# Nanobody substitutions against a Chromobacterium adenine methyltransferase

The target is an adenine methyltransferase from Chromobacterium.

Target sequence: MADLSEQVHFSSKTDEWPTPQELFDQLHAEFGFTLDVCATPENAKCERFFTREQDGLAQDWGRDVVWMNPPFGHQIKLWMAKAYCSSIDGALVVCLVPARTDTRWFHRHALKAAEIRALDKRLRFDGAKAKAPFPAVLVVYKPGENGQCKLSAYKVPGAGGRAHEIKGGE

Starting nanobody (VHH), numbered sequentially along the chain: QVQLVESGGGLVQPRGSLRLSCAASGFTSKYYLISWYRQAPGKEREMVSTIFFNSNSKNYSDSVKGRFTISRDNAKNTVYLHMNSLKPEDTAVYYCNAESEDGDPWGQGTQVTVSS

Predicted starting complex, target first:
Amino acid sequence: MADLSEQVHFSSKTDEWPTPQELFDQLHAEFGFTLDVCATPENAKCERFFTREQDGLAQDWGRDVVWMNPPFGHQIKLWMAKAYCSSIDGALVVCLVPARTDTRWFHRHALKAAEIRALDKRLRFDGAKAKAPFPAVLVVYKPGENGQCKLSAYKVPGAGGRAHEIKGGE
Amino acid sequence: QVQLVESGGGLVQPRGSLRLSCAASGFTSKYYLISWYRQAPGKEREMVSTIFFNSNSKNYSDSVKGRFTISRDNAKNTVYLHMNSLKPEDTAVYYCNAESEDGDPWGQGTQVTVSS
């Protein structure tokens, strides 16, 4: 008899970190996303999307402008490799992943990208009561520009309307 | 133990063809990908082509697109790189690499030399 408790604990919920909507909206205004490759029916960010059942790794991403927020577990390296492969074939892929610069997948796949954007603060993922226990980065694969690997800062939205911004006018 | 065994390298004339093989064994995960890399003397190792396990997802570098074809024989657990219209610039040691949850092994490499 299979261990159903082990399947539930390891297969779905500890690796899924739903994209913050305000962050997505800011990036969407810049990139114009057309495909979300790692969606659930409840959190899809694009009209076209792939769910876990459809398996985005097995799909053709075409020449879409792709949003990718993959499971943050053992499969990250496969998703990053797929993003690179897809960008060679014409897709533009923006990936939200943990800032684990010490991993083999970061060195093999993330450093092949056109851009890496360091987020200026920890994210509070959608549905979370607290900020994530890890920093995140954006990795941007662009046809024809991969390998430039430009590192830059990226401002996480969510500070609008605060008194600090008014005071900072001094 | 995950292992990759390469074969099929050799000396070939320009515009000739060659087929490289990468036989894979010892994987416990169903999900992995196989890539061919190459390294010419004095140059960095570069990706040539990638194929996903149990998927039609494939990729080619710009320098080989249209000339090389990657394919898979699941019955033999072997990935092939069919190289056509070979050029002197294709001269390199060709390496097979896997990426999986079980590890990311490299083959020992096989020399391809294109000269007249």
């Amino acid at each position: 008899m299979a261990d159903l408790s082990e399947q539930v604990h390891f297969s779905s919920k500890t690796d899924e970190w739903p994209t913050p909507q305000e962050l997505f909206d800011q990036l969407h205004a810049e990139f114009g996303f057309t495909l979300d490759v790692c969606a659930t029916p409840e959190n899809a960010k694009c009209e076209r999307f792939f769910t876990r059942e459809q398996d985005g790794l097995a799909q053709d991403w075409g020449r879409d402008v792709v949003w990718m927020n993959p499971p943050f577990g053992h499969q990250i390296k496969l998703w990053m490799a797929k993003a690179y492969c897809s960008s060679i074939d014409g897709a533009l892929v923006v990936c939200l992943v943990p800032a684990r610069t010490d991993t083999r997948w970061f060195h093999r796949h993330a450093l092949k990208a056109a851009e890496i954007r360091a987020l200026d603060k920890r994210l509070r993922f959608d549905g979370a009561k607290a900020k994530a226990p890890f920093p995140a980065v954006l990795v941007v694969y662009k046809p024809g520009e991969n390998g430039q690997c430009k590192l830059s800062a990226y401002k996480v939205p969510g500070a609008g309307g605060r008194a600090h911004e008014i005071k900072g006018g001094e | 133990q995950v292992q990759l065994v390469e074969s099929g390298g050799g000396l070939v004339q320009p515009r000739g063809s060659l087929r490289l093989s990468c036989a894979a064994s010892g994987f416990t995960s169903k999900y992995y990908l196989i890539s061919w890399y190459r390294q010419a003397p004095g140059k960095e190792r570069e990706m040539v082509s990638t194929i996903f396990f149990n998927s039609n997802s494939k990729n080619y570098s710009d320098s080989v697109k249209g000339r090389f074809t990657i394919s898979r024989d699941n019955a033999k657990n072997t990935v092939y790189l069919h190289m056509n219209s070979l050029k002197p610039e294709d001269t390199a040691v060709y390496y097979c690499n896997a990426e999986s949850e079980d590890g990311d092994p490299w083959g020992q490499g096989t020399q391809v030399t294109v000269s007249s």

All structures and binding effects described here are computer predictions, not measurements.

## CDR2 and CDR3 along the target helices

The first design carries S55A in CDR2 of the binder, where the serine only grazes target L57 and A58. The predicted effect on binding is favorable, and S55A becomes part of the running best. The alanine makes no lasting contact with the target, so the contacts do not explain the gain.

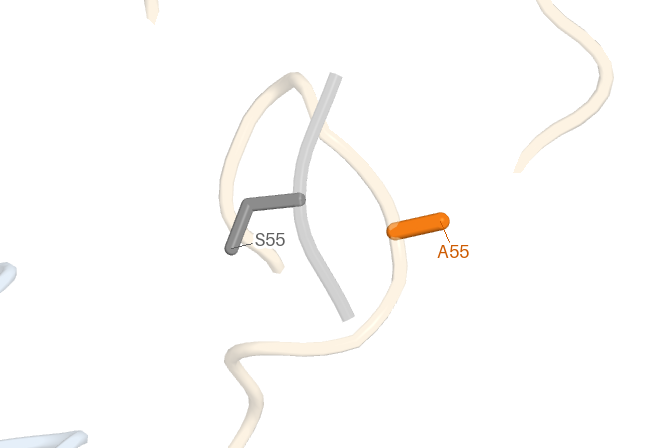
Close-up of S55A with the old binder laid onto the new pose, the old side chain gray and the new one orange; target residues, blue in the close-ups, are too distant to be drawn here. Throughout, dashed lines are the polar contacts of just the one model drawn; the text counts only contacts that most of the models share.

D104G removes a CDR3 aspartate that forms a salt bridge with target K77. Following this substitution, the binder is expected to bind much less tightly, and the running best stands. No reliable pose emerges, so new contacts cannot be assigned. Loss of the charge pair is a likely cause, although glycine may also make the loop more flexible.

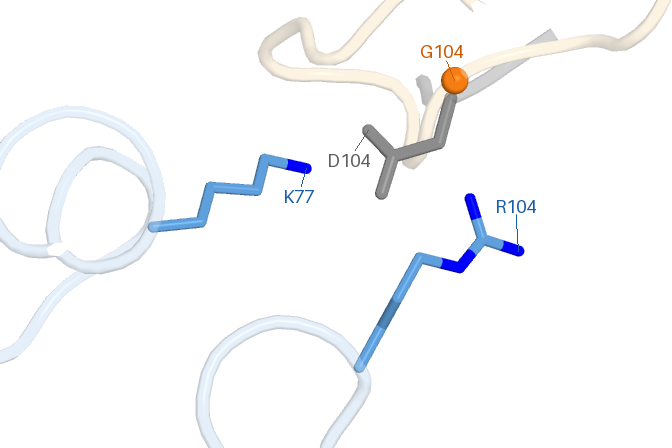
Close-up of D104G with target K77 and R104.

## CDR1 and the target loop at D55

Y31R replaces a CDR1 tyrosine that lies against target D55 and hydrogen bonds to it. In the model, the substitution makes the binder stickier toward the target, and it is carried forward with S55A. The arginine forms a salt bridge with target D55. A long, positively charged side chain probably suits this acidic loop residue better than a neutral hydroxyl does.

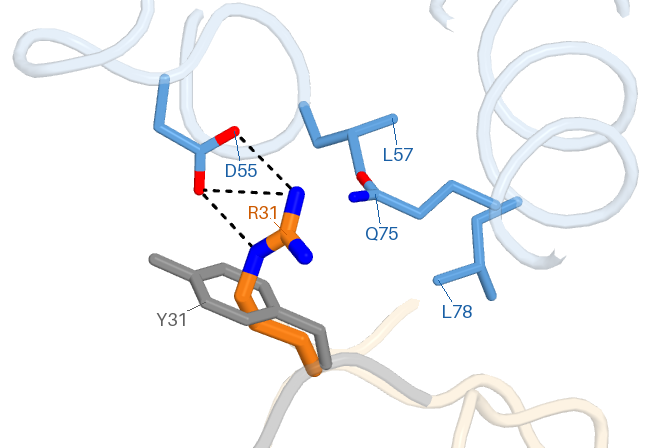
Close-up of Y31R with target D55, L57, Q75 and L78.

## CDR2 and the helix bearing K82

S57R changes a CDR2 serine that hydrogen bonds to target K82 and rests against C85. The predicted affinity is severely compromised, and the serine stays. The arginine keeps the C85 contact and reaches target D89 for a salt bridge, but it also brings positive charge close to K82, while binder F53 loses contact with target A58. Repulsion and the lost hydrogen bond appear to outweigh the new charge pair.

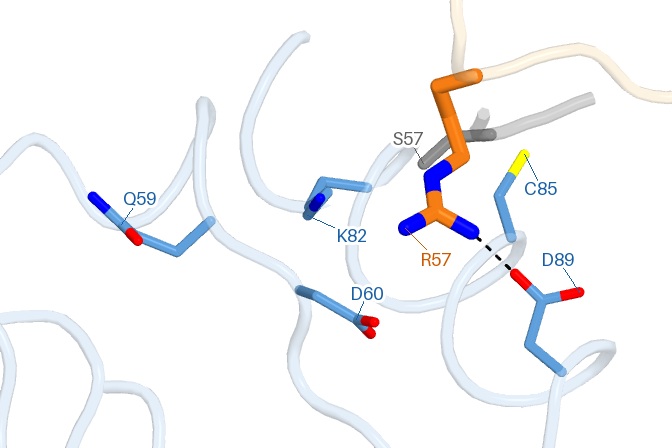
Close-up of S57R with target K82, C85 and D89 among the residues drawn.

The next design tests F52L in CDR2, where the phenylalanine lies across target L57, L78, A81 and K82. The prediction is enhanced binding, and F52L joins S55A and Y31R in the running best. The leucine touches only A81 and K82. Elsewhere, binder N54 gains contact with target A58, and binder D104 no longer presses against target K77, though their salt bridge remains. Leucine may fit the helix surface more comfortably than the bulky ring, letting the loop settle despite a smaller footprint at this position.

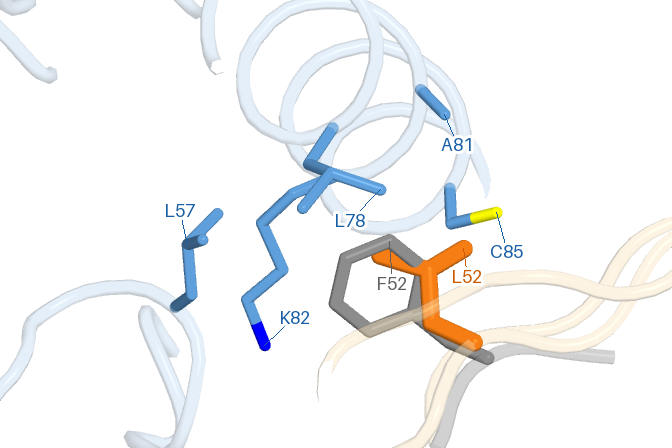
Close-up of F52L with target L57, L78, A81, K82 and C85.

L52Q puts a polar amide in place of that leucine, which sits against target A81 and K82. Once it is made, the modelled interaction is badly undermined, so leucine is retained. The glutamine touches K82 but loses A81. The methyl group of A81 offers an amide no hydrogen bond, which suggests that this position needs a nonpolar side chain.

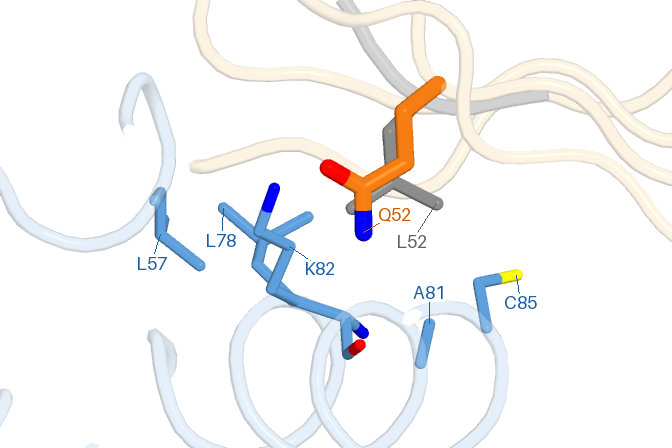
Close-up of L52Q with target A81, K82 and their neighbors.

N54Y replaces a CDR2 asparagine that contacts target A58 and hydrogen bonds to its backbone. The substitution has essentially no predicted effect and is not adopted. The tyrosine instead lies against target L57 and L78 and hydrogen bonds to the L78 backbone. Binder L52 and S57 gain contact with target C85, and binder A55 with K82. In exchange, binder L33 leaves target L78, binder F53 leaves target L57, and binder S57 loses its hydrogen bond to K82. The gains and losses seem to cancel.

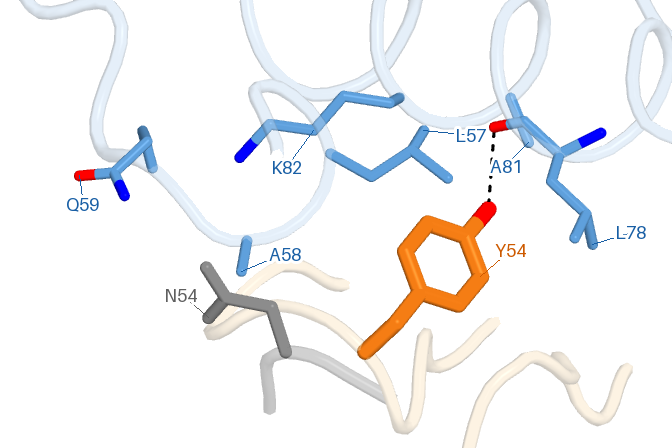
Close-up of N54Y with target L57, A58 and L78 among the residues drawn.

## CDR3 and the basic patch

E99D shortens a CDR3 glutamate that lies against target K77 and R108, forms a salt bridge with R108 and hydrogen bonds to H109. The resulting binder is predicted to bind far less tightly, and the glutamate stays. The aspartate keeps the K77 contact and the salt bridge, but loses the H109 hydrogen bond and the close packing against R108. Binder S57 gains contact with target C85, while binder N54 draws away from A58. Since the charge is unchanged, reach appears to matter at this position.

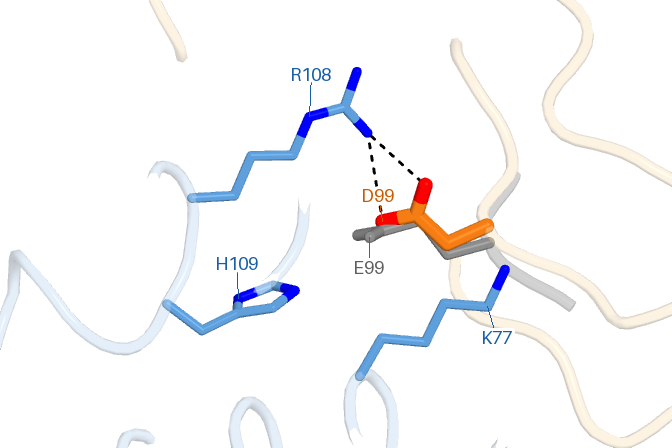
Close-up of E99D with target K77, R108 and H109.

D104K reverses the charge of the binder aspartate, which in the running best forms salt bridges with target K77 and R104. The computed complex is far less sticky, and the substitution is dropped. The lysine sits near these same positively charged residues, so attraction presumably turns into repulsion. A new hydrogen bond from binder E101 to target H74 does not make up for it.

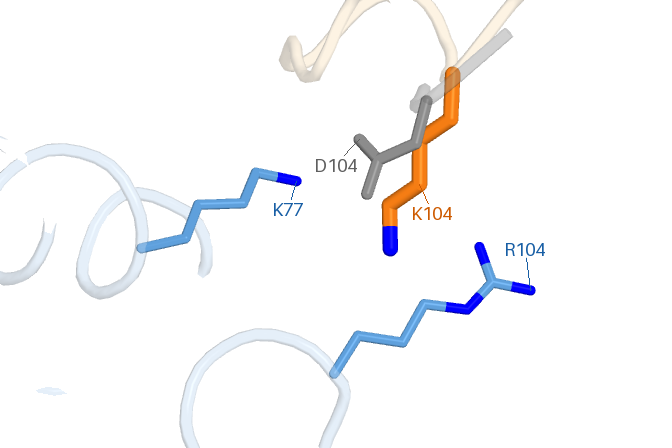
Close-up of D104K with target K77 and R104.

D104P exchanges the same aspartate, the partner of target K77 and R104, for a rigid, uncharged residue. The expected affinity is heavily compromised, and the running best is unchanged. The proline only brushes target R108, and the binder shifts on the target. Binder L33 moves from target L78 to A81, and binder M47 meets Y84 and C85. Binder Y37 loses its hydrogen bond to R108, and binder L52 loses A81. Proline may distort the loop, but what it shares with glycine and lysine is the missing negative charge, which probably anchors CDR3.

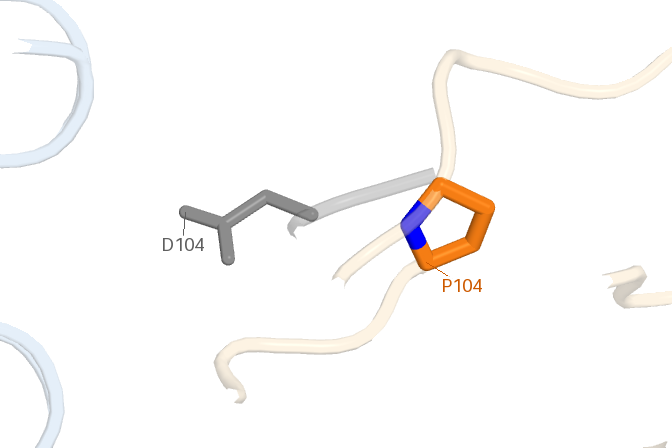
Close-up of D104P with the old binder laid onto the new pose and no target residue near enough to be drawn.

## Side chains across the three binding loops

N56Y enlarges a CDR2 asparagine that makes only glancing contact with target D89. The prediction is little or no change in binding, and the asparagine is kept. The tyrosine finds no stable partner on the target. Binder S57 gains contact with target C85, while binder N54 loses both its packing and its hydrogen bond at A58. Position 56 seems too peripheral for the ring to contribute.

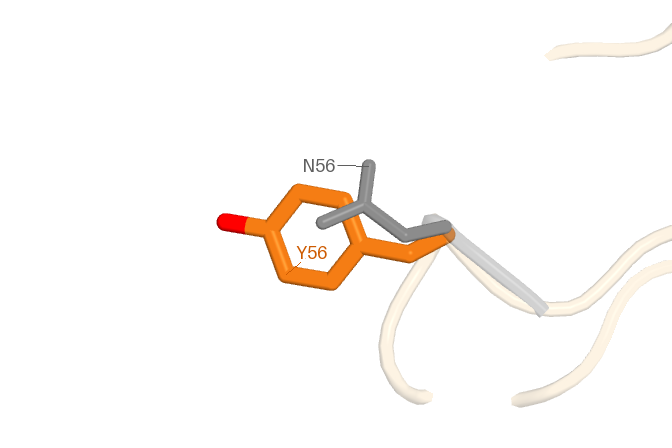
Close-up of N56Y, with no target residue near enough to be drawn.

S100A removes the hydroxyl from a CDR3 serine whose backbone hydrogen bonds to target K77. With this substitution, the predicted interaction is preserved at about the level of the running best, which is not replaced. The alanine makes the same backbone hydrogen bond, so the hydroxyl appears to be dispensable.

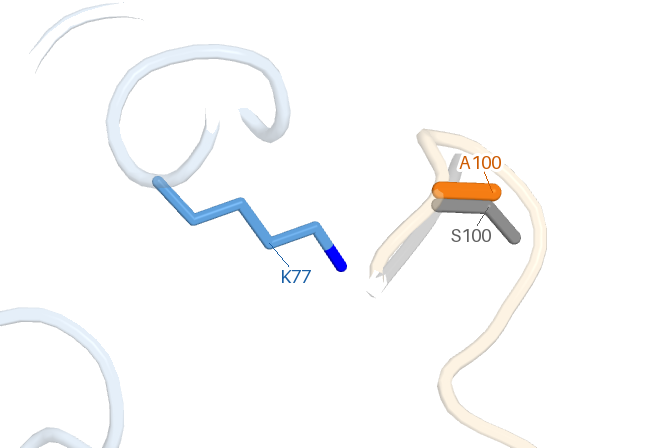
Close-up of S100A with target K77.

L52I swaps the binder leucine that contacts target A81 and K82 for its isomer. The computed effect is unfavorable, and leucine remains. The isoleucine touches the same target residues, and binder S57 gains contact with target C85, so the contacts alone do not account for the decline. Isoleucine branches closer to the backbone, which may give a poorer fit against the helix.

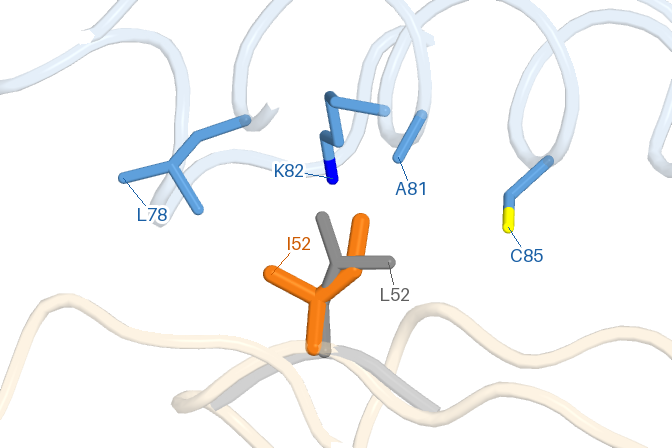
Close-up of L52I with target L78, A81, K82 and C85.

S57D places a negative charge at the binder serine that hydrogen bonds to target K82. This binder is expected to bind about as tightly as the running best and is not taken forward. The aspartate forms a salt bridge with K82 and nestles against both K82 and C85. However, binder N54 loses packing against target A58, and binder N59 against C85, which may offset the gain. Taken with S57R, this suggests that K82 accepts a small neutral or acidic partner but not a large basic one.

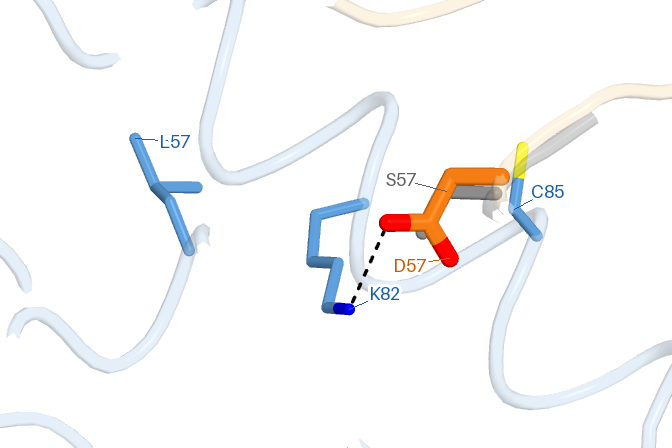
Close-up of S57D with target L57, K82 and C85.

K30N changes a CDR1 lysine that has no persistent contact with the target. In the model, the binder is no more or less sticky, and the lysine is left in place. The asparagine does not engage the target either, consistent with a position outside the interface.

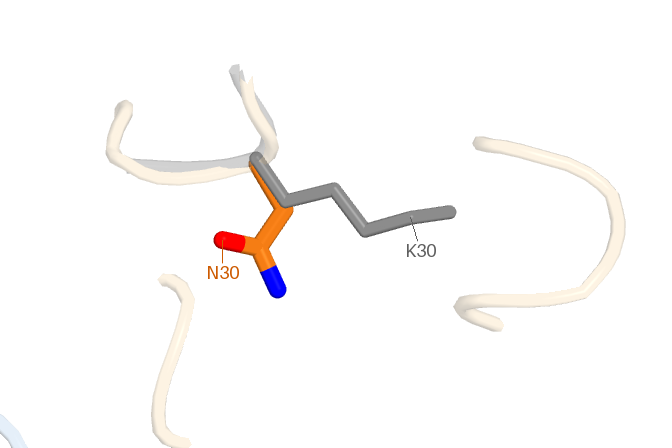
Close-up of K30N, with no target residue near enough to be drawn.

E99S replaces the binder glutamate that engages target K77, R108 and H109 with a short, neutral side chain. The predicted affinity is greatly compromised, and the substitution is discarded. The serine merely skims target K77 and L78, with neither the R108 salt bridge nor the H109 hydrogen bond. Together with E99D, this points to a need for the full length of glutamate, and probably its charge as well.

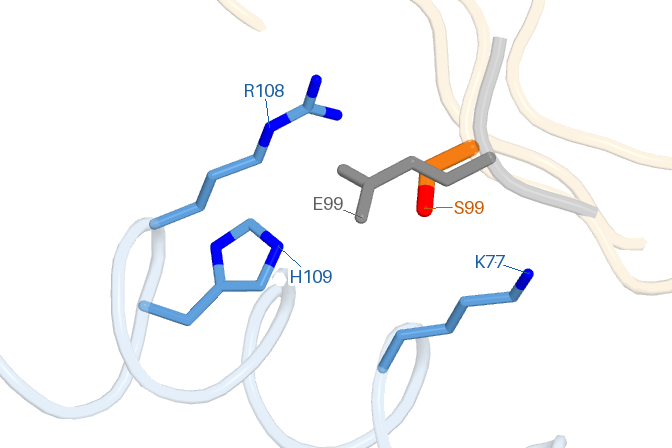
Close-up of E99S with target K77, R108 and H109.

L52V shortens the binder leucine that lies against target A81 and K82. The prediction is reduced binding, so the running best keeps leucine. The valine touches A81 but no longer reaches K82. Binder F53 loses contact with target L57, and binder S57 gains contact with C85. Valine is probably too short, and it shares the early branching of isoleucine. Across the variants at this position, both nonpolar character and shape seem to count.

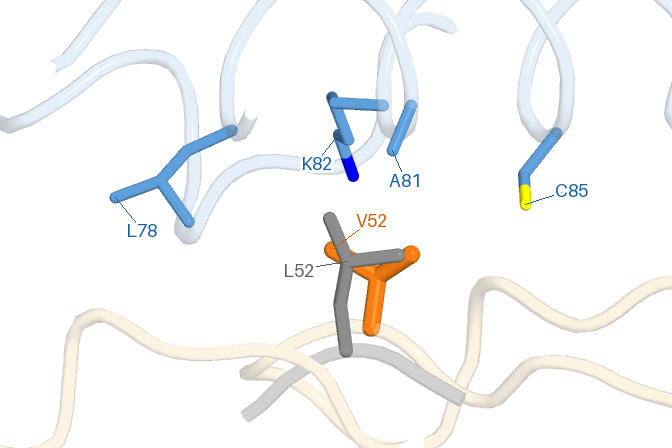
Close-up of L52V with target L78, A81, K82 and C85.

S100D adds a negative charge at the CDR3 serine that hydrogen bonds to target K77 through its backbone. Once it is made, the modelled interaction is weakened, and the serine is retained. The backbone bond persists, but the aspartate forms no salt bridge of its own. Binder D104 gains a salt bridge with target R108 and binder S57 touches C85, while binder N54 loses packing against A58. These contacts give no clear explanation. One possibility is that an unpaired charge is costly between binder E99 and E101, where neutral serine and alanine are both tolerated.

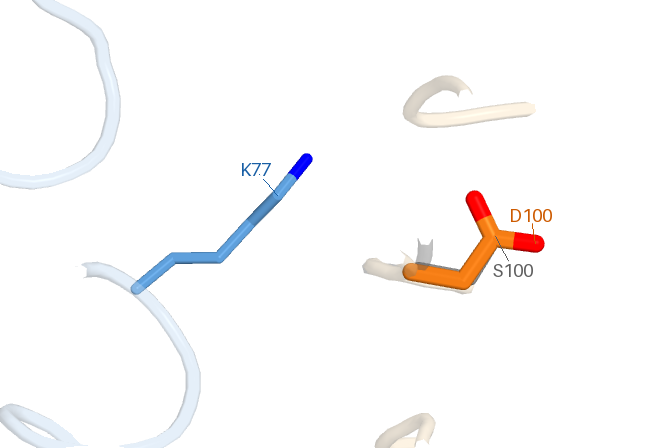
Close-up of S100D with target K77.

## The overall interface

The best design overall combines Y31R, F52L and S55A. It is predicted to bind far better than the starting nanobody, and its interface is modelled with confidence.

Final sequence: QVQLVESGGGLVQPRGSLRLSCAASGFTSKRYLISWYRQAPGKEREMVSTILFNANSKNYSDSVKGRFTISRDNAKNTVYLHMNSLKPEDTAVYYCNAESEDGDPWGQGTQVTVSS

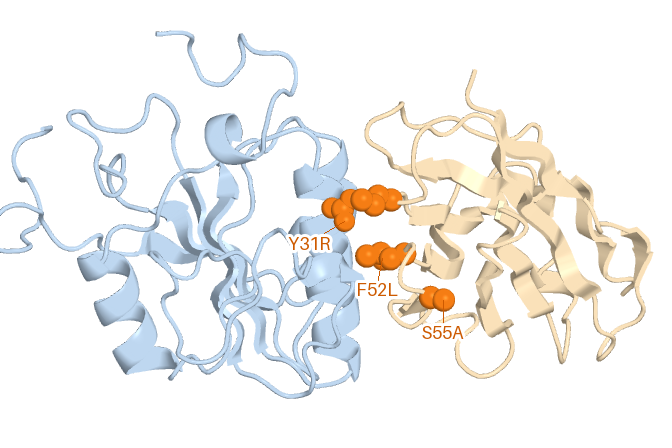
The whole final complex, with the target pale blue, the binder pale orange and the side chains changed by Y31R, F52L and S55A shown as orange spheres.

The predictions favor acidic CDR3 side chains at specific places against the target's basic patch. Binder position 99 calls for glutamate, long enough to engage target R108 and H109, and position 104 for aspartate, paired with target K77 and R104. Position 100 contributes through its backbone and does best with a small, neutral residue. In the final model, binder Y37 and N97 also hydrogen bond to target R108, and binder E101 to Q75, although these positions are not varied.

In CDR2, the predictions favor leucine at position 52 against target A81 and K82, over aromatic, polar or beta-branched alternatives. Position 57 takes serine or aspartate facing K82. Alanine is preferred to serine at position 55, for reasons the contacts do not reveal. In CDR1, arginine at position 31 pairs with target D55 and, in the final model, hydrogen bonds to Q75. The substitutions tried at binder positions 30, 54 and 56 make little difference.

The changes predicted to cost the most binding are a positive charge beside target K82, K77 or R104, removal of the acid at binder position 104, a shorter side chain at 99 and a polar one at 52. An extra acid at binder position 100 is also disfavored, so negative charge appears useful only where it can reach a partner.